Target, a DNA/RNA-binding protein Kin17 WH-like domain-containing protein from rosids: MGKNDFLTPKEIANRIKAKGLQKLRSYCQICQKQCRDLNEFKCHCMSESHQRQMQIFGGNPIHRIVVGYSEKFEQNFVDLMKRSHRFSRVAATVVYNEFINDRHHVHMNSTQWATLTEFVEHLGRTGKCEVDQTENGCFITYIDRDSEGYIPQNA

Starting design, an 83-residue minibinder: SDLDGLTEEEIREKVAELKEEVADLKRAVLKALINGEKSKEELEKKQNEKMEMLIKIMERIPPHKVRDIFYTLMFLGELLAYQ

Structure prediction before any mutation:
Amino acid sequence: MGKNDFLTPKEIANRIKAKGLQKLRSYCQICQKQCRDLNEFKCHCMSESHQRQMQIFGGNPIHRIVVGYSEKFEQNFVDLMKRSHRFSRVAATVVYNEFINDRHHVHMNSTQWATLTEFVEHLGRTGKCEVDQTENGCFITYIDRDSEGYIPQNA
Amino acid sequence: SDLDGLTEEEIREKVAELKEEVADLKRAVLKALINGEKSKEELEKKQNEKMEMLIKIMERIPPHKVRDIFYTLMFLGELLAYQ
Repeated sequence: MGKNDFLTPKEIANRIKAKGLQKLRSYCQICQKQCRDLNEFKCHCMSESHQRQMQIFGGNPIHRIVVGYSEKFEQNFVDLMKRSHRFSRVAATVVYNEFINDRHHVHMNSTQWATLTEFVEHLGRTGKCEVDQTENGCFITYIDRDSEGYIPQNA
Repeated sequence: SDLDGLTEEEIREKVAELKEEVADLKRAVLKALINGEKSKEELEKKQNEKMEMLIKIMERIPPHKVRDIFYTLMFLGELLAYQ
């Protein structure tokens, strides 16, 4: 076999998947199951056990799952701001990169927000952070509510 | 592939475009599923098309640079597969 033989499309896709999945974790948060690769994840998502876990939420389980992950993501993100950036103005992307560095972080892709910008705007609207949109990026400052009666002055 | 011959900057523009398209798709999928819509065929087709484009992009750039797009498309595929 020559060194320059072309890989088949399947071989190329498998190599990309294997390298990506080794660096990108395929984790089902609903079942709390770590999968080794994308194929195992897809099989898991179609499995009877996964379907049963989704049905446990009752009613419209997709809506309940998304709401639950959205609330957990927000709480954990705000907790990171409170612990690590309580008194400073910081780029939202810097905080987000710190957040996703934790192996156990709640993934934003499972939440109601399609972009970090949407989430950060939500934090501003709900009074969790002051939000400063600049040409160099979005910056946030934690709003400490230990004092009752504080009314945030939104940017 | 369609991406052969594109510069690094043109590939980054394709990534930015794909990111916006996947964000729009996520909003459409969540809206359809929250409203209980039964017909998901158009959304499934779009999800497959975006995944195919992402695979082509990952032949040109390291997969970890597009991990958020990848995870979002995986999540949407999971939601669209649920009955």

The binder started out gripping the site with two helices. Helix 1 lay against the target's loop around Met108 to Ala114 and reached Glu118, while helix 3 crossed a largely hydrophobic surface that included the target's Leu24, Ile30, Phe41 and Met54. The structures and binding changes described here were all computed, and none was checked by measurement. Each variant was compared with the best design up to that point, called the parent.

When E59D/F75V/E78A was applied, predicted binding fell steeply. In the parent, Phe75 rested against the target's Asn109 and Ser110, and Glu78 against its Ile30, Cys45 and His50, while Glu59 had no lasting contact. The variant could not be placed reliably on the target. Shrinking two nearby helix 3 side chains may have hollowed out the interface, although the three substitutions could not be separated.

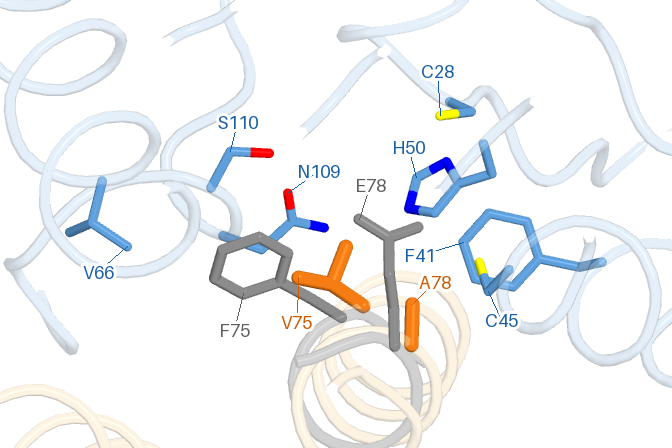
E78A and F75V near the target's Cys45, His50, Asn109 and Ser110, with old side chains gray, new ones orange and target residues blue. Here and below, any dashes link polar atoms that lie close in one sampled model; a bond that most other predictions lack is treated as absent in the text.

With L30M/P63R, modelled recognition of the target deteriorated sharply. Leu30 had sat against the target's Gln112, and Pro63 had only grazed its Gly20 and Leu24. No dependable complex emerged. Methionine is more flexible than leucine, and arginine brings bulk and charge where proline had stiffened the backbone, so either could have contributed.

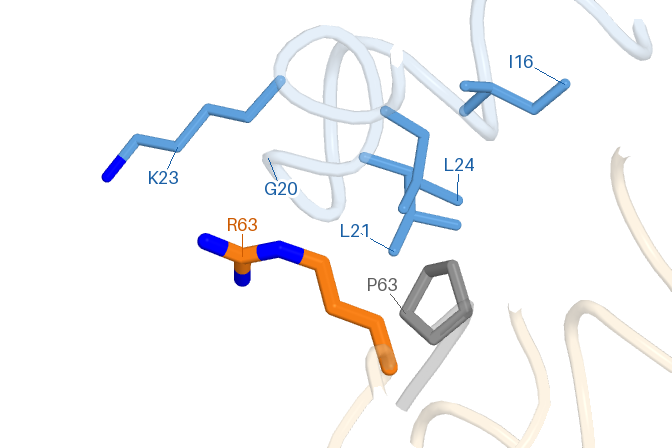
P63R beside the target's Gly20, Lys23 and Leu24.

Following R27K/R67F, the binder was expected to hold the target far less tightly. Arg27 had lain on the target's Ala114 and formed a salt bridge with Glu118, and Arg67 had touched its Leu24. Lysine keeps the charge but has less reach and fewer hydrogen-bond donors than arginine. That might have mattered, but the binding mode became uncertain and Phe67 could also have been responsible.

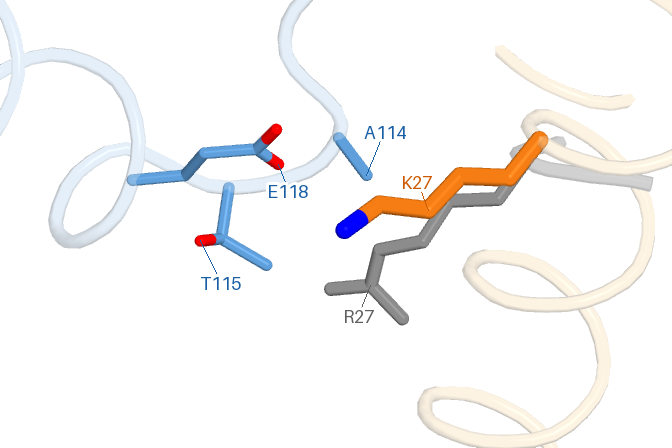
R27K with the target's Ala114, Thr115 and Glu118.

In the presence of F70I, computed binding appeared essentially unaffected. Isoleucine met the target's Leu24, as phenylalanine had. The binder shifted, bringing its Ile55 onto the target's Leu21, while its Arg67 and Tyr71 left Leu24 and its Ile34 lost a backbone hydrogen bond to the target's Asn60. Gains and losses apparently balanced, and the parent was kept.

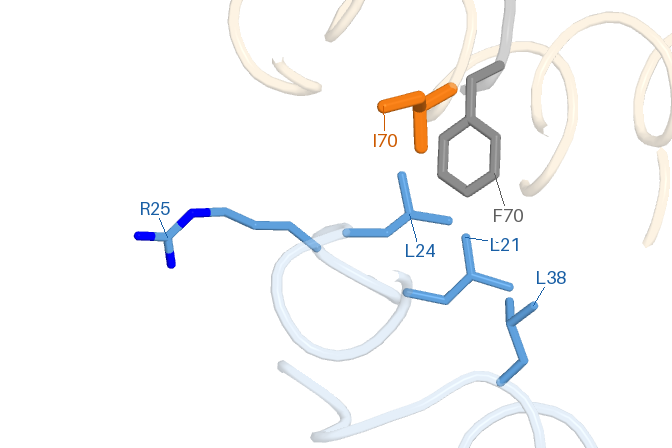
F70I among the target's Leu21, Leu24 and Leu38.

Once I34Q was introduced, predicted binding went down. Ile34 had leaned on the target's His63 and hydrogen-bonded through its backbone to Asn60. Glutamine has the same backbone, so losing the branched hydrophobic side chain seemed the likelier cause, though the model was too uncertain to show it.

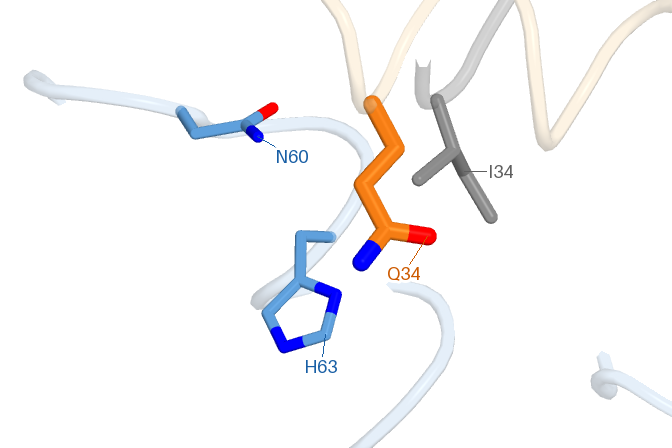
I34Q next to the target's Asn60 and His63.

When K26I was made, recognition was predicted to suffer badly. Lys26 had hydrogen-bonded to the backbone of the target's Met108, Asn109, Thr111 and Trp113, and touched Ala114. A lysine ammonium group suits such a cluster of carbonyl oxygens, to which an isoleucine side chain can donate nothing. This substitution alone left no credible binding mode, suggesting that the lysine was an anchor.

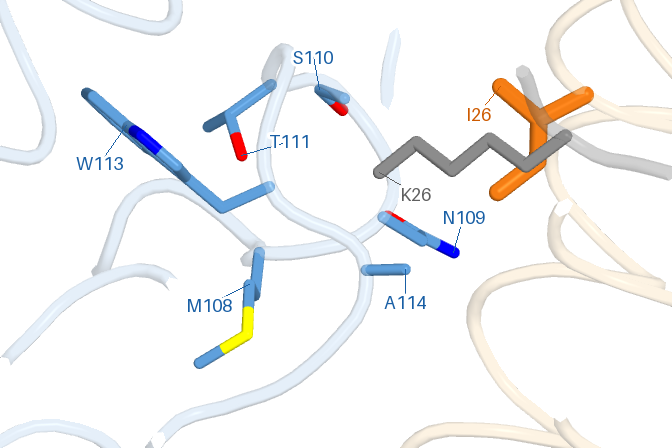
K26I at the target's loop from Met108 to Ala114.

After F75T, the modelled grip on the target was far weaker. Phe75 had covered the target's Asn109 and Ser110, and with threonine there the binder found no well-defined position. Like the earlier valine, threonine is small, β-branched and poorly suited to a helix. Lost ring surface, a less stable helix or both could explain the result.

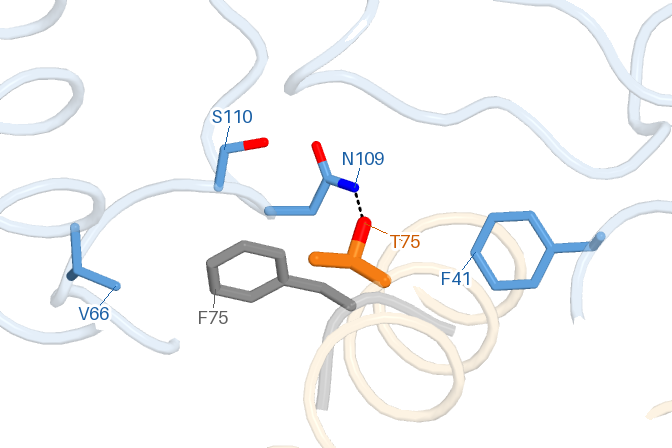
F75T near the target's Phe41, Val66, Asn109 and Ser110.

With F70L/L79F present, predicted binding appeared greatly diminished. Phe70 had contacted the target's Leu24 and Leu79 its Ile62, and the new complex was too uncertain to interpret. Since isoleucine had been tolerated at 70, crowding by the ring at 79 was plausible, but leucine and isoleucine differ enough in shape to leave the question open.

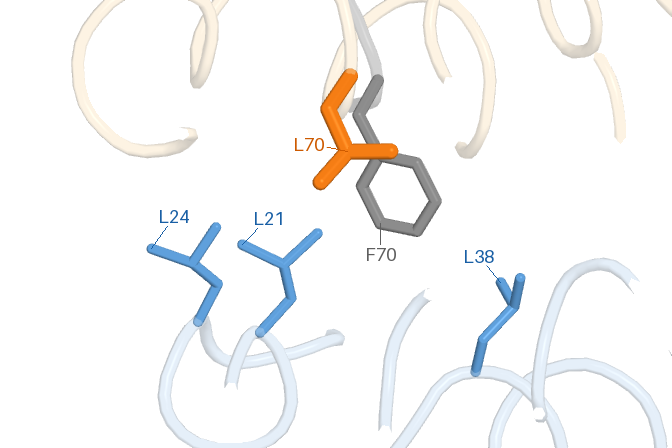
F70L with the target's Leu21, Leu24 and Leu38.

When I34V/Y71F was applied, computed binding declined. Valine shortened the side chain that had touched the target's His63. Phenylalanine removed the hydroxyl with which Tyr71, lying on the target's Leu24 and Arg25, had bonded to the Arg25 backbone. Both substitutions look conservative, yet together they left the binder's placement unresolved.

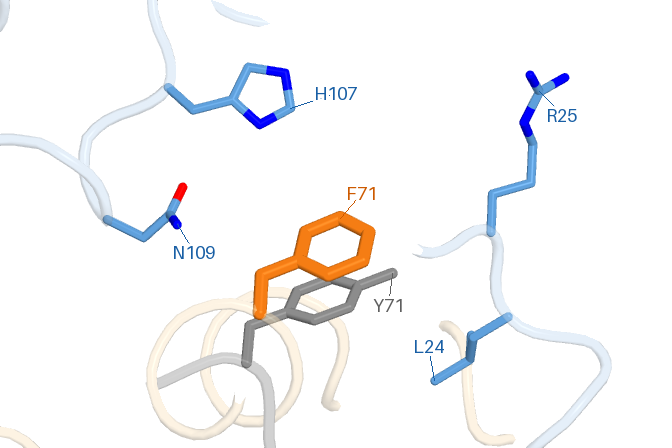
Y71F near the target's Leu24, Arg25, His107 and Asn109.

With R27L/F70L, modelled recognition worsened drastically. Leucine at 27 could not reproduce the salt bridge to the target's Glu118, and leucine at 70 replaced the ring on its Leu24. No trustworthy complex was obtained. The lost charge pair was a reasonable suspect, but F70L had now appeared in two heavy losses and could not be cleared.

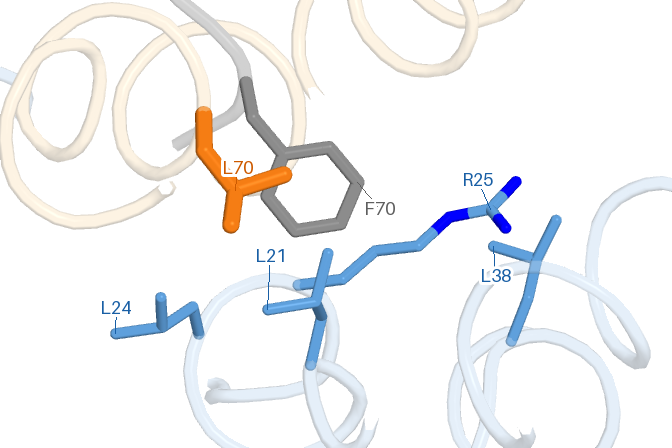
F70L beside the target's Leu21, Leu24, Arg25 and Leu38.

Following M58E/H64Y/L79F, the binder was predicted to bind much more loosely. Neither Met58 nor His64 had touched the target consistently, whereas Leu79 had met its Ile62. The variant had no settled orientation. The recurrence of L79F fitted the idea of crowding, although a new charge at 58 might also have disturbed the binder.

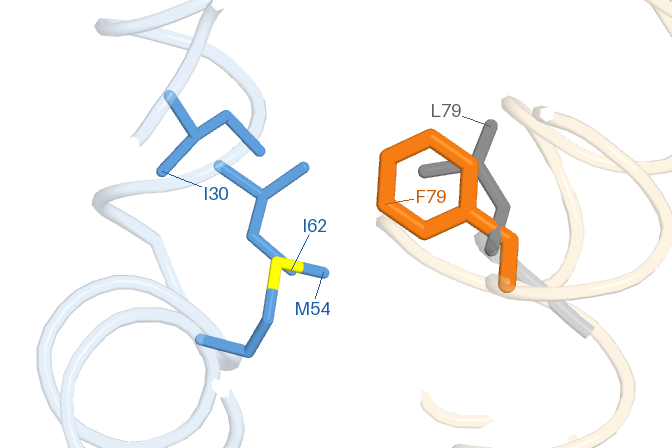
L79F among the target's Ile30, Met54 and Ile62.

In the presence of Q47F, computed binding appeared greatly enhanced. Gln47, on helix 2, had made no stable contact, but phenylalanine settled onto the target's Phe6, Leu7 and Ile12. The binder shifted, so that its Glu44 also met Phe6 and its Asn48 hydrogen-bonded to the backbone of the target's Asp5 and Leu7. Its Arg67 and Tyr71 left Leu24, and Tyr71 gave up its bond to the Arg25 backbone. Covering this hydrophobic patch evidently outweighed those losses, and the variant became the parent.

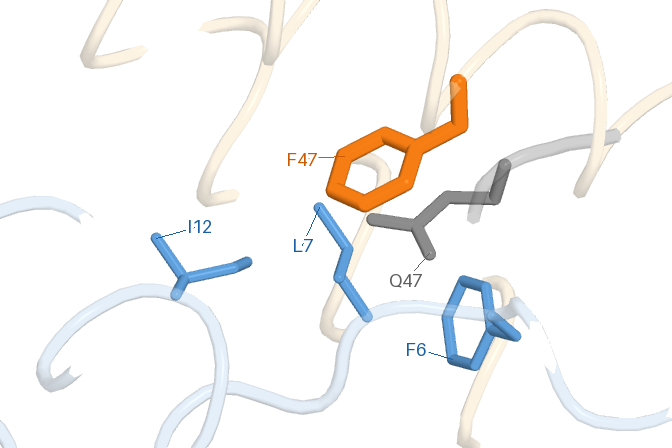
Q47F with the target's Phe6, Leu7 and Ile12.

When D68H/F75W was added, predicted binding dropped heavily. Asp68 had made a backbone hydrogen bond to the target's Asn109, which His68 did not keep. The binder's Thr72 lost its bond to Asn109 too, although Tyr71 gained one. Trp75 retained the phenylalanine's contacts with the target's Gln29, Ile30 and Ser110, reached Phe57 and bonded to the Asn109 backbone. Those additions did not compensate, perhaps because the polar network around Asn109 had been rearranged.

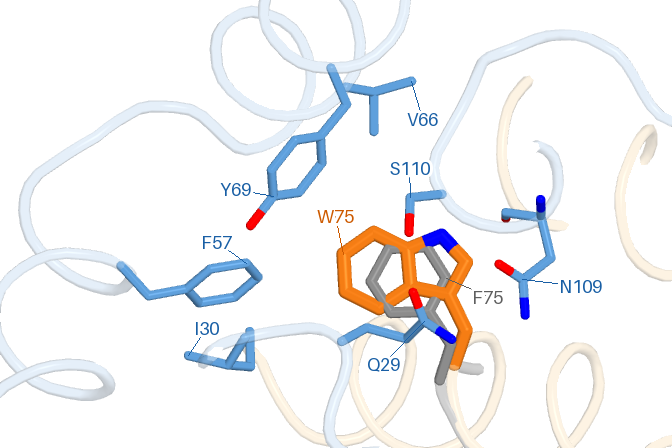
F75W among the target's Gln29, Ile30, Phe57, Asn109 and Ser110.

With A16E/E44L/R67S, recognition was expected to deteriorate. Position 16 stayed clear of the target, and Leu44 touched its Phe6 as Glu44 had. Serine removed the positive charge that Arg67 held near the target's Arg25, but made no contact itself, and the binder's Leu80 came off Phe6. Relieving repulsion should have helped, so the contacts did not explain this loss well.

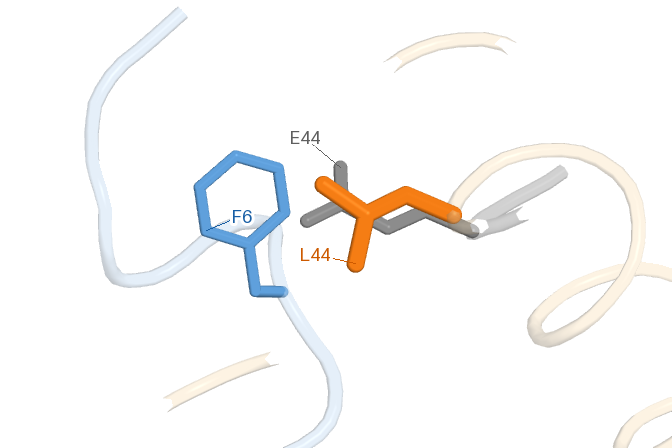
E44L beside the target's Phe6.

After R27M/L30G/E52F, modelled binding was far less tight. The substitutions removed the charges behind the salt bridges from Arg27 to the target's Glu118 and from Glu52 to its Arg15, along with the leucine resting on its Gln112. Glycine also tends to destabilize a helix. The binder no longer docked convincingly, and no single cause could be picked out.

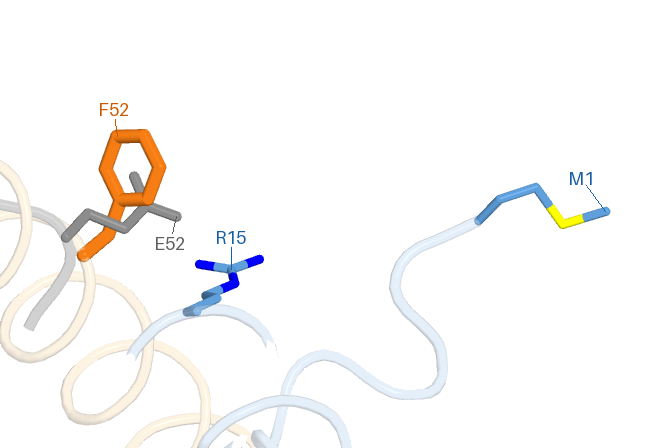
E52F near the target's Met1 and Arg15.

With R12E/G77A/Y82M in place, predicted binding appeared stronger. Tyr82 had touched the target's Met54, while the more flexible Met82 also reached its Ile30 and Ile65. Gly77 had only brushed the target's Phe6, whereas Ala77 met Pro9 and may have steadied helix 3. The binder's Met74 gained Pro9 as well, its Phe70 lost the target's Leu38, and position 12 remained outside the interface. Better hydrophobic packing was a likely reason, and all three substitutions passed into the new parent.

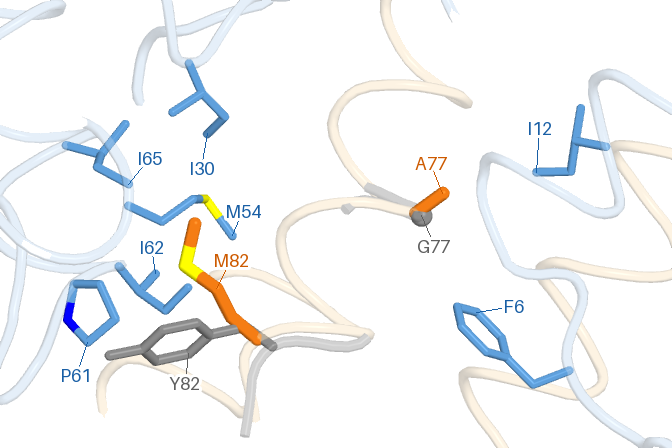
Y82M and G77A with the target's Phe6, Ile12, Ile30, Met54 and Ile65.

When R67E/E78Q was applied, computed binding went up. Arg67 had lain against the target's Arg25, positive beside positive, and glutamate turned that pairing into a salt bridge. Gln78 kept Glu78's contact with the target's Ile30, without carrying a charge next to it. The binder's Phe70 regained Leu38 and its Tyr71 hydrogen-bonded to the target's Gln34, while its Met51 left Leu7. The charge reversal offered the clearest explanation, though it was not tested alone. This variant became the parent.

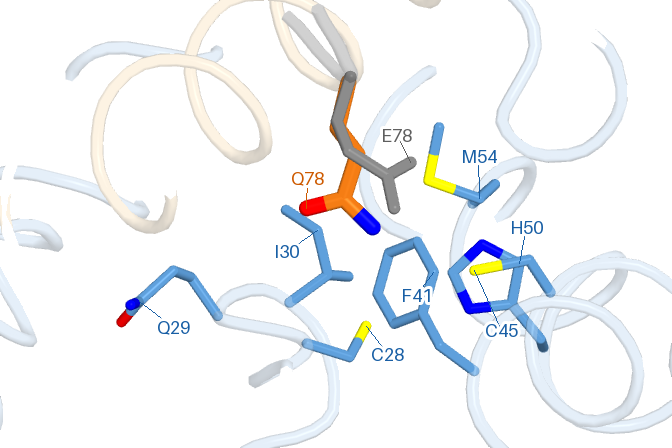
E78Q near the target's Ile30, Phe41, Cys45 and His50.

With E52W/Y71E, modelled recognition deteriorated severely. Trp52 lay against the target's Arg15 but could not replace the salt bridge. Tyr71 had spanned the target's Ser26, Tyr27 and His107 and bonded to Gln34, and Glu71 kept only Tyr27. The binder's Asp68 also lost a hydrogen bond to Asn109. Its Met51 returned to the target's Leu7, which was apparently too little to offset these losses.

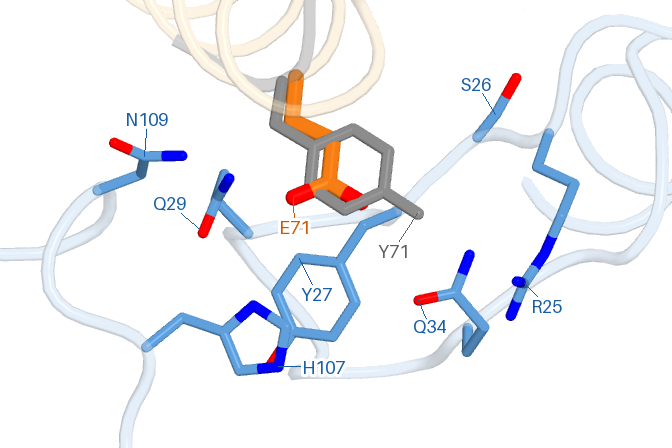
Y71E among the target's Ser26, Tyr27, Gln34 and His107.

Following S39P/F70R/M82Y, the binder was expected to bind far less tightly. Loop position 39 touched nothing on the target before or after. Phe70 had nestled among the target's Ile16, Leu24, Ser26 and Leu38, whereas Arg70 kept only Leu24 and bonded to the Arg25 backbone. Tyr82 retained the target's Met54 and added Pro61, but gave up Ile30, Phe57 and Ile62. Despite a few new contacts elsewhere, Tyr71 also lost its bond to the target's Gln34. Poorer filling of both hydrophobic sites probably accounted for the drop.

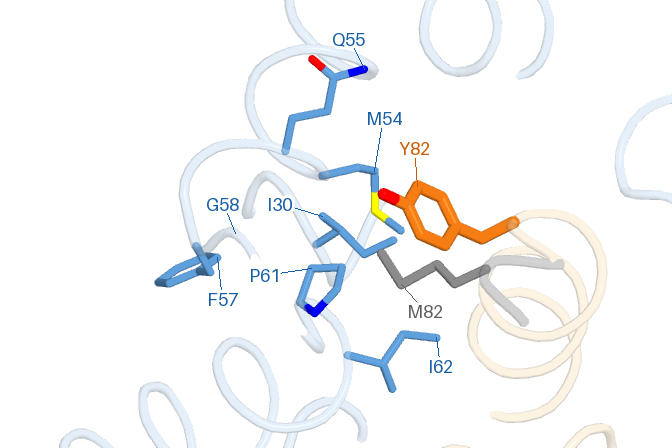
M82Y with the target's Ile30, Met54, Phe57, Pro61 and Ile62.

The best design overall carried R12E/Q47F/R67E/G77A/E78Q/Y82M. It was predicted to bind far better than the starting design, with a confidently modelled interface.

Final design: SDLDGLTEEEIEEKVAELKEEVADLKRAVLKALINGEKSKEELEKKFNEKMEMLIKIMERIPPHKVEDIFYTLMFLAQLLAMQ

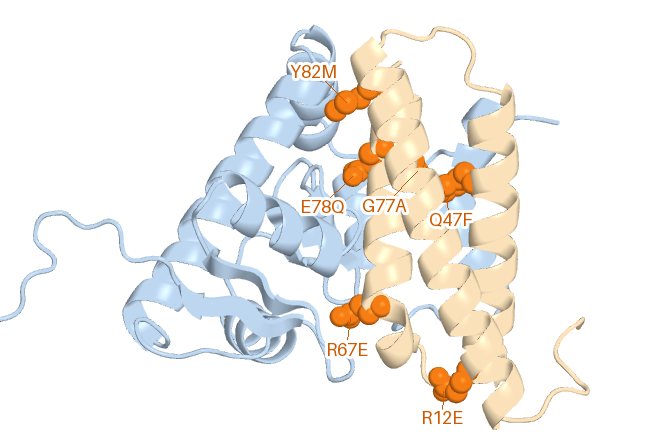
The final complex, with the target pale blue, the binder pale orange and the side chains that differ from the start as orange spheres.

For this target, the predictions favor hydrophobic coverage combined with well-placed polar anchors. Single substitutions gave the firmest evidence: lysine at binder position 26 for the backbone carbonyls of the target's loop, phenylalanine at 47 for its Leu7 and Ile12, phenylalanine at 75 beside its Ile30 and Asn109, and isoleucine at 34 against its His63. Position 70 suited a hydrophobic side chain near the target's Leu24, with isoleucine matching phenylalanine in the starting design.

Combined substitutions suggested, less firmly, arginine at 27 for the target's Glu118, glutamates at 52 and 67 for its Arg15 and Arg25, tyrosine at 71 for its Tyr27 and Gln34, and methionine at 82 for its Ile30 and Met54. The predictions argue against removing the Lys26 charge or shrinking Phe75, and more tentatively against breaking the salt bridges, putting a charge at 70 or 71, enlarging Leu79, or disturbing the hydrogen bonds to the target's Asn109.